# Side-chain swaps in an antibody Fv against an acyl-CoA thioesterase

The target is an acyl-CoA thioesterase from an Actinomycetota bacterium: MYVARVALRWSDMDALGHINNSEYLRYLEQARIEFLADAAAAGVRREAGLLVARHEVDYRKPMPYRREPVEIATWVDKIGTTSFTFGHEVIADEVVHARARTVIVCIDEQSRPTPVPTSLRKHLEGFTR

The starting binder is an antibody Fv: VH: QVQLVQSGAEVKKPGESVKVSCKASGYFYDSFLIHWVRQAPGQGLEWMGWIKLEDGKTQYNEKFKGRVTITADKSTSTAYMELSSLRSEDTAVYYCARLMEYEAYWGQGTTVTVSS VL: DIQMTQSPSSLSASVGDRVTITCKASQNINDFLAWYQQKPGKAPKLLISSANELQSGVPSRFSGSGSGTDFTLTISSLQPEDFATYFCQQNDEYPYTFGQGTKVEIK

This is the structural model for those sequences.
Amino acid sequence: MYVARVALRWSDMDALGHINNSEYLRYLEQARIEFLADAAAAGVRREAGLLVARHEVDYRKPMPYRREPVEIATWVDKIGTTSFTFGHEVIADEVVHARARTVIVCIDEQSRPTPVPTSLRKHLEGFTR
Amino acid sequence: QVQLVQSGAEVKKPGESVKVSCKASGYFYDSFLIHWVRQAPGQGLEWMGWIKLEDGKTQYNEKFKGRVTITADKSTSTAYMELSSLRSEDTAVYYCARLMEYEAYWGQGTTVTVSS
Amino acid sequence: DIQMTQSPSSLSASVGDRVTITCKASQNINDFLAWYQQKPGKAPKLLISSANELQSGVPSRFSGSGSGTDFTLTISSLQPEDFATYFCQQNDEYPYTFGQGTKVEIK
């Protein structure tokens, strides 16, 4: 499992004083960027484009603003031929505020689906649940 | 993997105190909570409270407030639960645990026997 | 505090039987309910989270259902290793509370 720390912004709150549900997608995006940056540092070559095809988010408990970063747990739920699926949990003080799945499609220069590159596939296999 | 290893069994007399330790390993983040849960012989489980290893923040079950003290030593990743003014009804197995919505990890349990 | 009431408190069953255990919460807890298995001298083992989500490594004969206040654990075909005590637990709010347990014994 991969874990990223993501800072909240005070302006992320809605009128009720909780983090707006729409802001969770930005937190998930930041965690994916960090995952992929660490993959590159571990020797995974950039051989395909990556496109988000689908988000599924279940909002478990309202999250108040906090100054400390939240923790984004990330794992690999599924590795298909041309796509893979991240699982995510947005966590503060071990309370799961959201649980998500994100489907990523590997694409070529013409934005057509292409097989998950071998180096990326091997890296992803290290984070399966 | 998360592991929780507790100190050994204790035999105490009424009026004494007991301090049980719980060493955590295999975790990745400082916002790690250690819960304490007890189980009297032949009975159900009773949540006592938690401590956050990072900063020592606690929350107690009101039933035990005033008799239980939960502390932590971050440098050794160890939590402690101390129960004072022991009575025979405090005879139980005391567990430390990590309890999240989708996962749980439990220590092996520490038997505390209070007898006169 | 949220009270969790299990039924029955004990039952006797044979290998191969279908076993059903119910758990009732004193208020709406949505799906914030876990089922645990506990064998003598051992710590509880999480079987099901969020009312119906089976934990990794738990046999598919176990299932959970329900939401709100009424929840059910089902063992579709009881096996010898399933003779144990089963607890429900709410994790909606503190203090976390547990059902009193259901002891499943061999007939």
């Amino acid at each position: 499992m991969y874990v990223a720390r993501v800072a909240l912004r005070w302006s992320d709150m809605d009128a009720l004083g909780h983090i707006n549900n729409s802001e969770y997608l930005r937190y998930l995006e930041q965690a994916r960027i960090e995952f992929l940056a660490d993959a590159a540092a571990a020797g995974v070559r950039r051989e395909a484009g990556l496109l988000v095809a689908r988000h599924e988010v279940d909002y478990r408990k309202p999250m108040p603003y906090r100054r400390e970063p939240v923790e984004i747990a990330t794992w690999v739920d599924k590795i298909g031929t041309t796509s893979f699926t991240f699982g995510h949990e947005v966590i503060a003080d071990e309370v799961v505020h959201a649980r998500a799945r994100t489907v990523i499609v590997c694409i070529d220069e013409q934005s057509r689906p292409t097989p998950v590159p071998t180096s990326l596939r091997k890296h992803l296999e290290g984070f399966t649940r | 993997q998360v592991q929780l290893v507790q100190s050994g069994a204790e035999v105490k007399k009424p009026g004494e105190s007991v301090k049980v330790s719980c060493k955590a390993s295999g975790y990745f983040y400082d916002s790690f909570l250690i819960h304490w849960v007890r189980q009297a012989p032949g009975q159900g489980l009773e949540w006592m409270g938690w401590i956050k290893l990072e900063d020592g923040k606690t929350q107690y079950n009101e039933k035990f407030k005033g008799r239980v003290t939960i502390t932590a030593d971050k440098s050794t990743s160890t939590a402690y639960m101390e129960l004072s003014s022991l009575r025979s009804e405090d005879t139980a197995v005391y567990y430390c645990a990590r309890l999240m919505e989708y996962e749980a990890y439990w220590g092996q349990g520490t038997t505390v026997t209070v007898s006169s | 505090d949220i009270q969790m009431t299990q039924s029955p408190s004990s039952l006797s069953a044979s290998v191969g039987d279908r076993v059903t255990i119910t758990c009732k919460a004193s208020q709406n807890i949505n799906d914030f309910l876990a089922w645990y298995q506990q064998k003598p001298g051992k710590a509880p083992k999480l079987l099901i989270s969020s009312a119906n989500e089976l934990q990794s490594g738990v046999p598919s004969r176990f299932s959970g259902s329900g939401s709100g206040t009424d929840f059910t654990l089902t063992i579709s075909s009881l096996q010898p290793e399933d003779f144990a005590t089963y607890f429900c637990q709410q994790n909606d709010e503190y203090p976390y509370t547990f059902g009193q347990g259901t002891k499943v014994e061999i007939k």

The target site spans strand residues Val3, Arg5, Glu71, Glu89, Ile91, Val96 and Arg99, and loop residues including Met1, Arg60, Lys61, Arg66, Asp93 and Glu94. Binder residues are marked VH or VL and numbered sequentially along each chain; unmarked residues belong to the target.

Every structure and binding outcome here is computed, not measured. Each variant is compared with the parent sequence, the best design up to that point.

## VL D31L

VL Asp31, in CDR-L1, forms a salt bridge with Arg60. Does the D31L variant retain less affinity than the parent sequence?

Prediction: Yes, far less. No reliable binding pose emerges. Leucine is similar in size but uncharged, so losing the salt bridge is the likely cause.

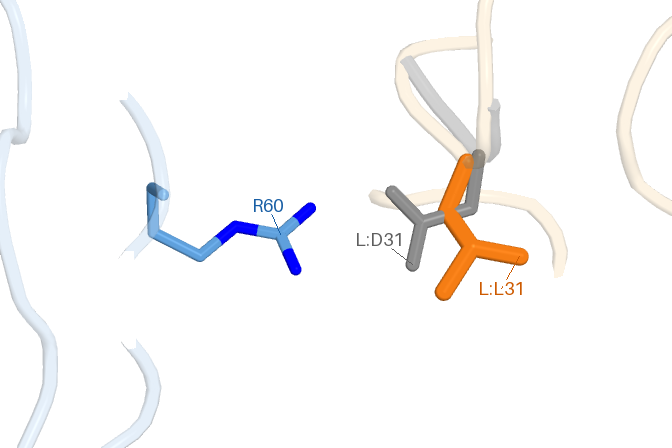
VL D31L near Arg60, overlaid on the parent's pose, with the old side chain gray, the new one orange and target residues blue. Throughout, dashed lines are the polar contacts of just the one model drawn; the description keeps to bonds found in a majority of the models.

## VL S50D

VL Ser50, in CDR-L2, only grazes Arg60. Would S50D make a stronger or weaker binder?

Prediction: Much weaker, with no dependable pose. An acid near arginine looks attractive, and the contacts do not explain the loss. Perhaps it crowds the acids already pairing with Arg60.

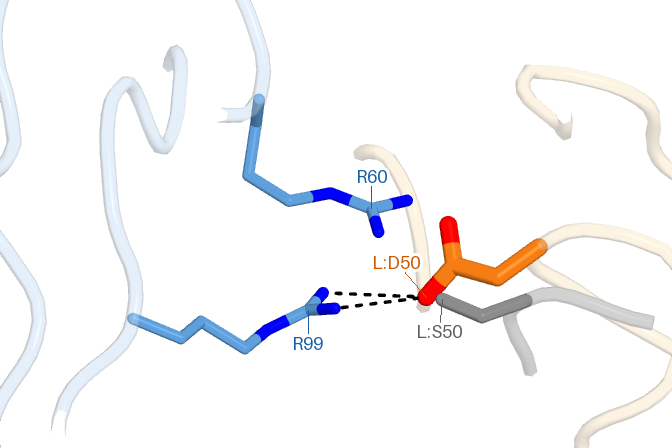
VL S50D with target Arg60 and Arg99.

## VH D30K + S31E

In CDR-H1, VH Asp30 makes no lasting contact, while VH Ser31 brushes Glu71, Asp93 and Glu94. Does this pair tend to improve or spoil binding?

Prediction: It tends to improve it, and becomes the parent sequence. VH Lys30 packs against Arg5, VH Glu31 forms a salt bridge with Arg66 and a hydrogen bond to the Asp93 backbone, and both make backbone hydrogen bonds with Glu71. Elsewhere, VH Tyr29 reaches Ala73 and VL Asp92 gains a salt bridge with Lys61, while VL Asn91 loses its hydrogen bond there.

The gains probably outweigh the like charges now near each other: VH Lys30 by Arg5, and VH Glu31 by Glu71 and Asp93. Neither swap can be credited alone.

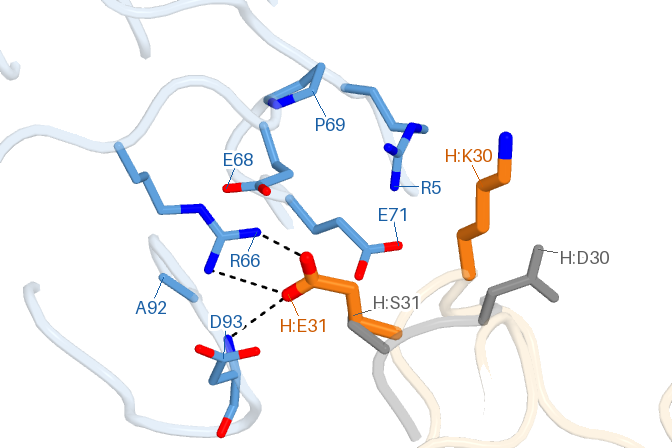
VH D30K + S31E with target Arg5, Arg66, Glu71 and Asp93.

## VH Y29W + VH E103D + VL D31S

VH Tyr29 rests on Val3, Glu71, Ala73 and Ile91; VH Glu103 sits near the like-charged Glu89; VL Asp31 pairs with Arg60. Does this variant retain less affinity?

Prediction: Yes, far less, and its placement is uncertain. Removing the VL Asp31 charge again could be enough, though the bulkier tryptophan or shorter acid may contribute.

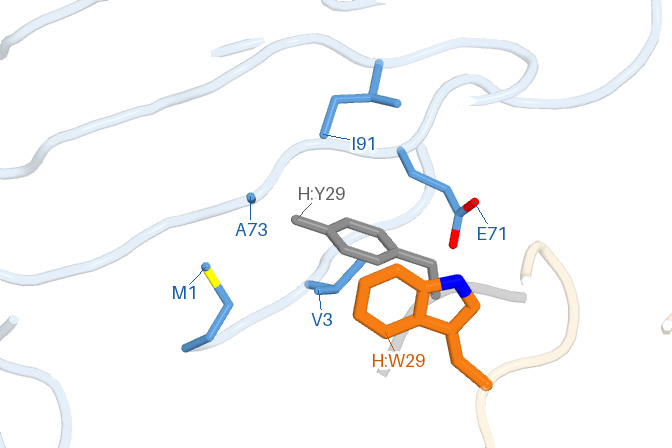
VH Y29W overlaid on the parent's pose, with target Val3, Glu71, Ala73 and Ile91.

## VH Y102Q + VL D31E

VH Tyr102, in CDR-H3, hydrogen-bonds to Arg60 and lies against Val96 and Arg99. VL Asp31 also holds Arg60. Would these swaps give a stronger or weaker binder?

Prediction: Much weaker, without a convincing pose. Glutamine lacks the ring's packing surface, and glutamate keeps the charge but lengthens its reach. Either could disturb the grip on Arg60.

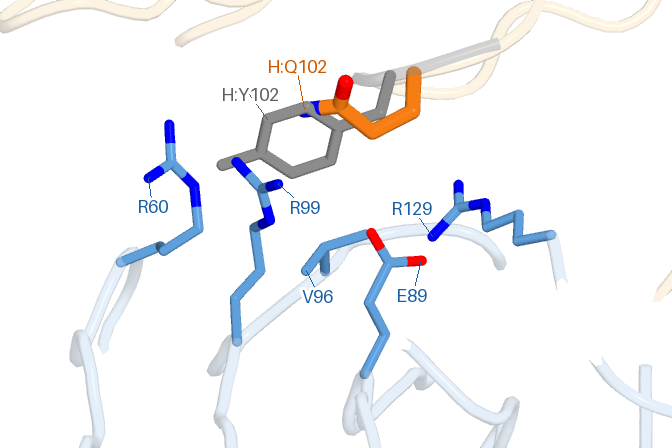
VH Y102Q with target Arg60, Val96 and Arg99.

## VH R98Q + VL N91D + VL D92N

VH Arg98 forms a salt bridge with Glu94. In CDR-L3, VL Asn91 skims Lys61, which VL Asp92 holds by a salt bridge and a backbone hydrogen bond. Do these swaps tend to improve or spoil binding?

Prediction: They tend to spoil it badly, leaving no trustworthy pose. Two salt-bridging side chains become neutral, and an acid one position over apparently cannot compensate.

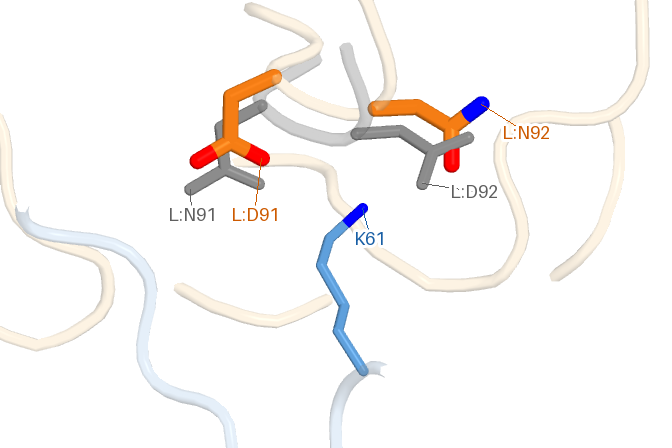
VL N91D + D92N overlaid on the parent's pose, with target Lys61.

## VL F32E

VL Phe32 lies against Arg60 and Lys61. Does the F32E variant retain less affinity?

Prediction: Yes, far less, with no well-defined complex. Arginine and lysine have long hydrocarbon stems, and a ring against them seems worth more here than an opposite charge.

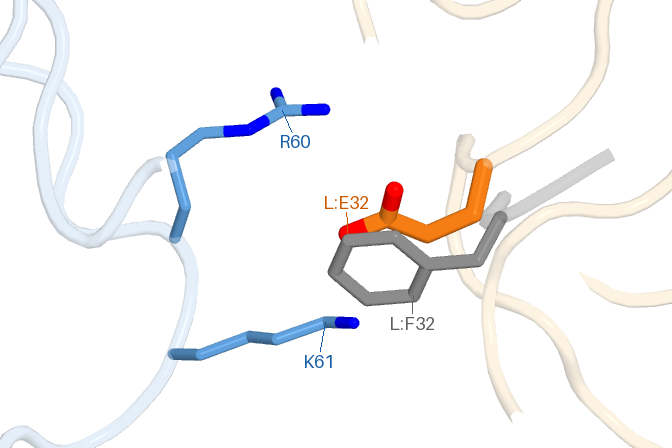
VL F32E with target Arg60 and Lys61.

## VH F28T + VL S50D

VH Phe28 has only slight contact with Met1 and Val3, as VL Ser50 has with Arg60. Would this pair make a stronger or weaker binder?

Prediction: Much weaker, and no pose is credible. VL S50D does this by itself, so little can be learned about the threonine.

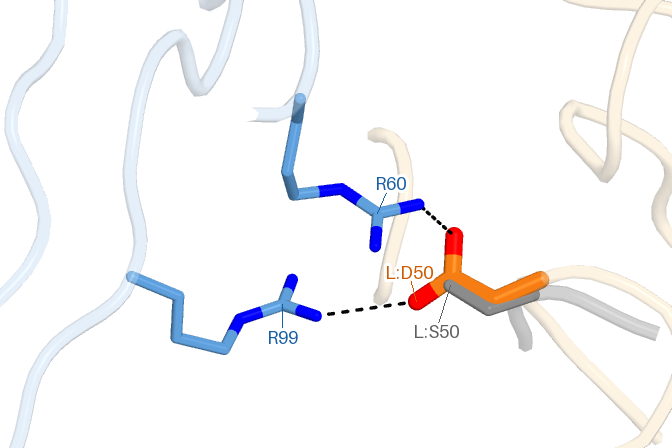
VL S50D with target Arg60 and Arg99.

## VH Y102I

VH Tyr102 links Arg60, Val96 and Arg99. Does isoleucine here tend to improve or spoil binding?

Prediction: It tends to spoil it severely, with no reliable pose. Hydrophobicity alone seems insufficient: isoleucine, like glutamine, lacks tyrosine's flat ring and far-reaching hydroxyl.

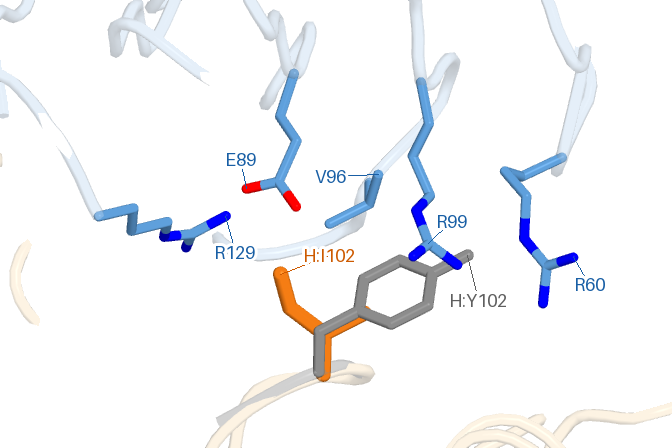
VH Y102I with target Arg60, Val96 and Arg99.

## VH F28L

VH Phe28 sits at the edge of the interface, just grazing Met1 and Val3. Does the F28L variant retain less affinity?

Prediction: No, it holds more, and becomes the parent sequence. VH Leu28 packs against both residues. A smaller, branched side chain probably fits this nonpolar patch better than a rigid ring.

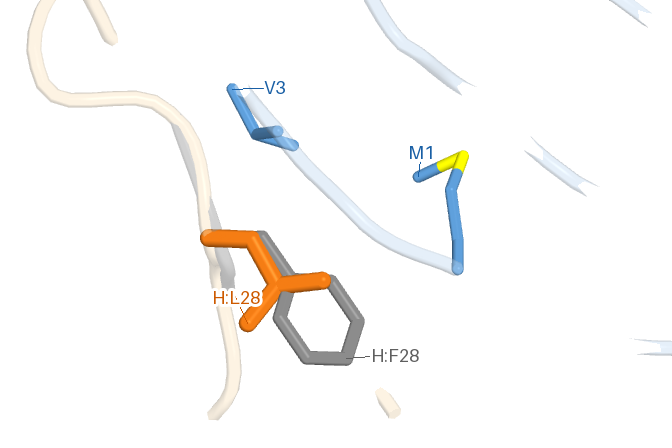
VH F28L with target Met1 and Val3.

## VH E31Y + K52H

VH Glu31 pairs with Arg66 and hydrogen-bonds with Glu71 and Asp93. VH Lys52, in CDR-H2, forms a salt bridge with Asp93 but lies near Arg66. Would these swaps give a stronger or weaker binder?

Prediction: Much weaker. VH Tyr31 merely rests on Glu71, and VH His52 hardly reaches Asp93. Losing both salt bridges and the hydrogen bonds likely costs more than relieving the like-charge contacts gains.

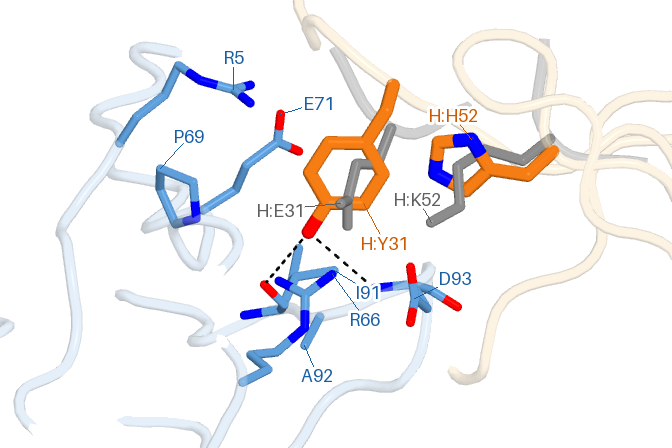
VH E31Y + K52H with target Arg66, Glu71 and Asp93.

## VH Y29K + VL D31E + VL F32W

VH Tyr29 covers Val3, Glu71, Ala73 and Ile91. VL Asp31 pairs with Arg60, and VL Phe32 packs against Arg60 and Lys61. Do these swaps tend to improve or spoil binding?

Prediction: They tend to spoil it badly, and the pose becomes uncertain. A charge on a largely nonpolar patch, a longer acid or a larger ring could each be responsible.

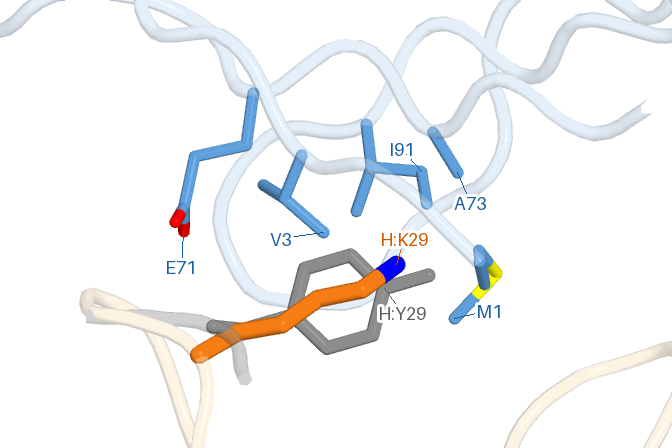
VH Y29K overlaid on the parent's pose, with target Val3, Glu71, Ala73 and Ile91.

## VH Y29V + F32L + E54S

VH Tyr29 covers that same patch, VH Phe32 brushes Glu94, and VH Glu54 has no lasting contact. Does this variant retain less affinity?

Prediction: No, it holds more, and becomes the parent sequence. VH Val29 keeps Val3 and Glu71 but gives up Ala73 and Ile91. VH Leu32 still only brushes Glu94, VH Ser54 makes no steady contact, and VH Glu31 loses its hydrogen bond to Asp93. The contacts do not explain the gain; smaller side chains may let CDR-H1 settle better, but no swap is isolated.

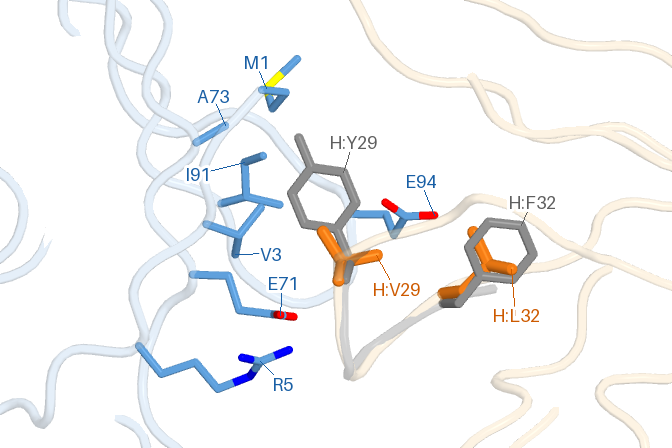
VH Y29V + F32L with target Val3, Glu71, Ala73, Ile91 and Glu94.

## VH V29R + VH L33T + VL F32P

VH Val29 touches Val3 and Glu71, VH Leu33 packs against Glu94 and makes a backbone hydrogen bond with it, and VL Phe32 meets Arg60 and Lys61. Would these swaps give a stronger or weaker binder?

Prediction: Much weaker, with no dependable pose. All three replace nonpolar packing residues, and proline may also distort CDR-L1.

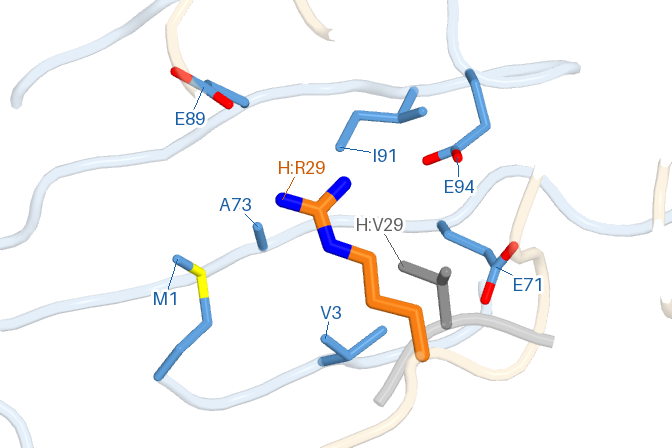
VH V29R overlaid on the parent's pose, with target Val3, Glu71 and Ile91.

## What this target wants

The best design carries VH F28L + Y29V + D30K + S31E + F32L + E54S, with VL unchanged. It is predicted to bind far better than the start, through a confidently modelled interface.

Its sequence is: VH: QVQLVQSGAEVKKPGESVKVSCKASGYLVKELLIHWVRQAPGQGLEWMGWIKLSDGKTQYNEKFKGRVTITADKSTSTAYMELSSLRSEDTAVYYCARLMEYEAYWGQGTTVTVSS VL: DIQMTQSPSSLSASVGDRVTITCKASQNINDFLAWYQQKPGKAPKLLISSANELQSGVPSRFSGSGSGTDFTLTISSLQPEDFATYFCQQNDEYPYTFGQGTKVEIK

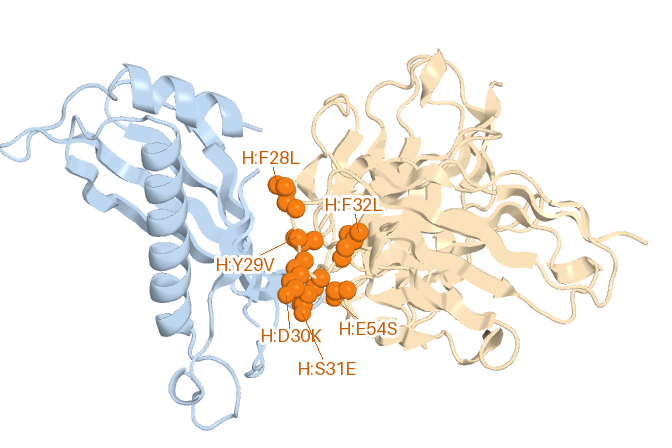
The final complex, with the target pale blue, the binder pale orange and the changed side chains as orange spheres.

The predictions favor surrounding Arg60 with acids at VL Asp31 and VH Glu101 and aromatics at VL Phe32 and VH Tyr102. They favor keeping the other charge pairs too: VH Glu31 with Arg66, VH Lys52 with Asp93, VH Arg98 with Glu94, VL Asp92 with Lys61 and VL Glu53 with Arg99. These pairs were altered only in combinations, or not at all.

In CDR-H1, the predictions favor compact nonpolar side chains, VH Leu28 and VH Val29, on the Met1 and Val3 patch, followed by VH Lys30 and VH Glu31 along Glu71. VH Leu33 and VH Met100 supply packing around Glu94.

The clearest changes to avoid are removing the charge at VL 31, removing the ring at VL 32 or VH 102, and adding an acid at VL 50. A nearby positive charge on the target is not, by itself, a reason to add a negative one.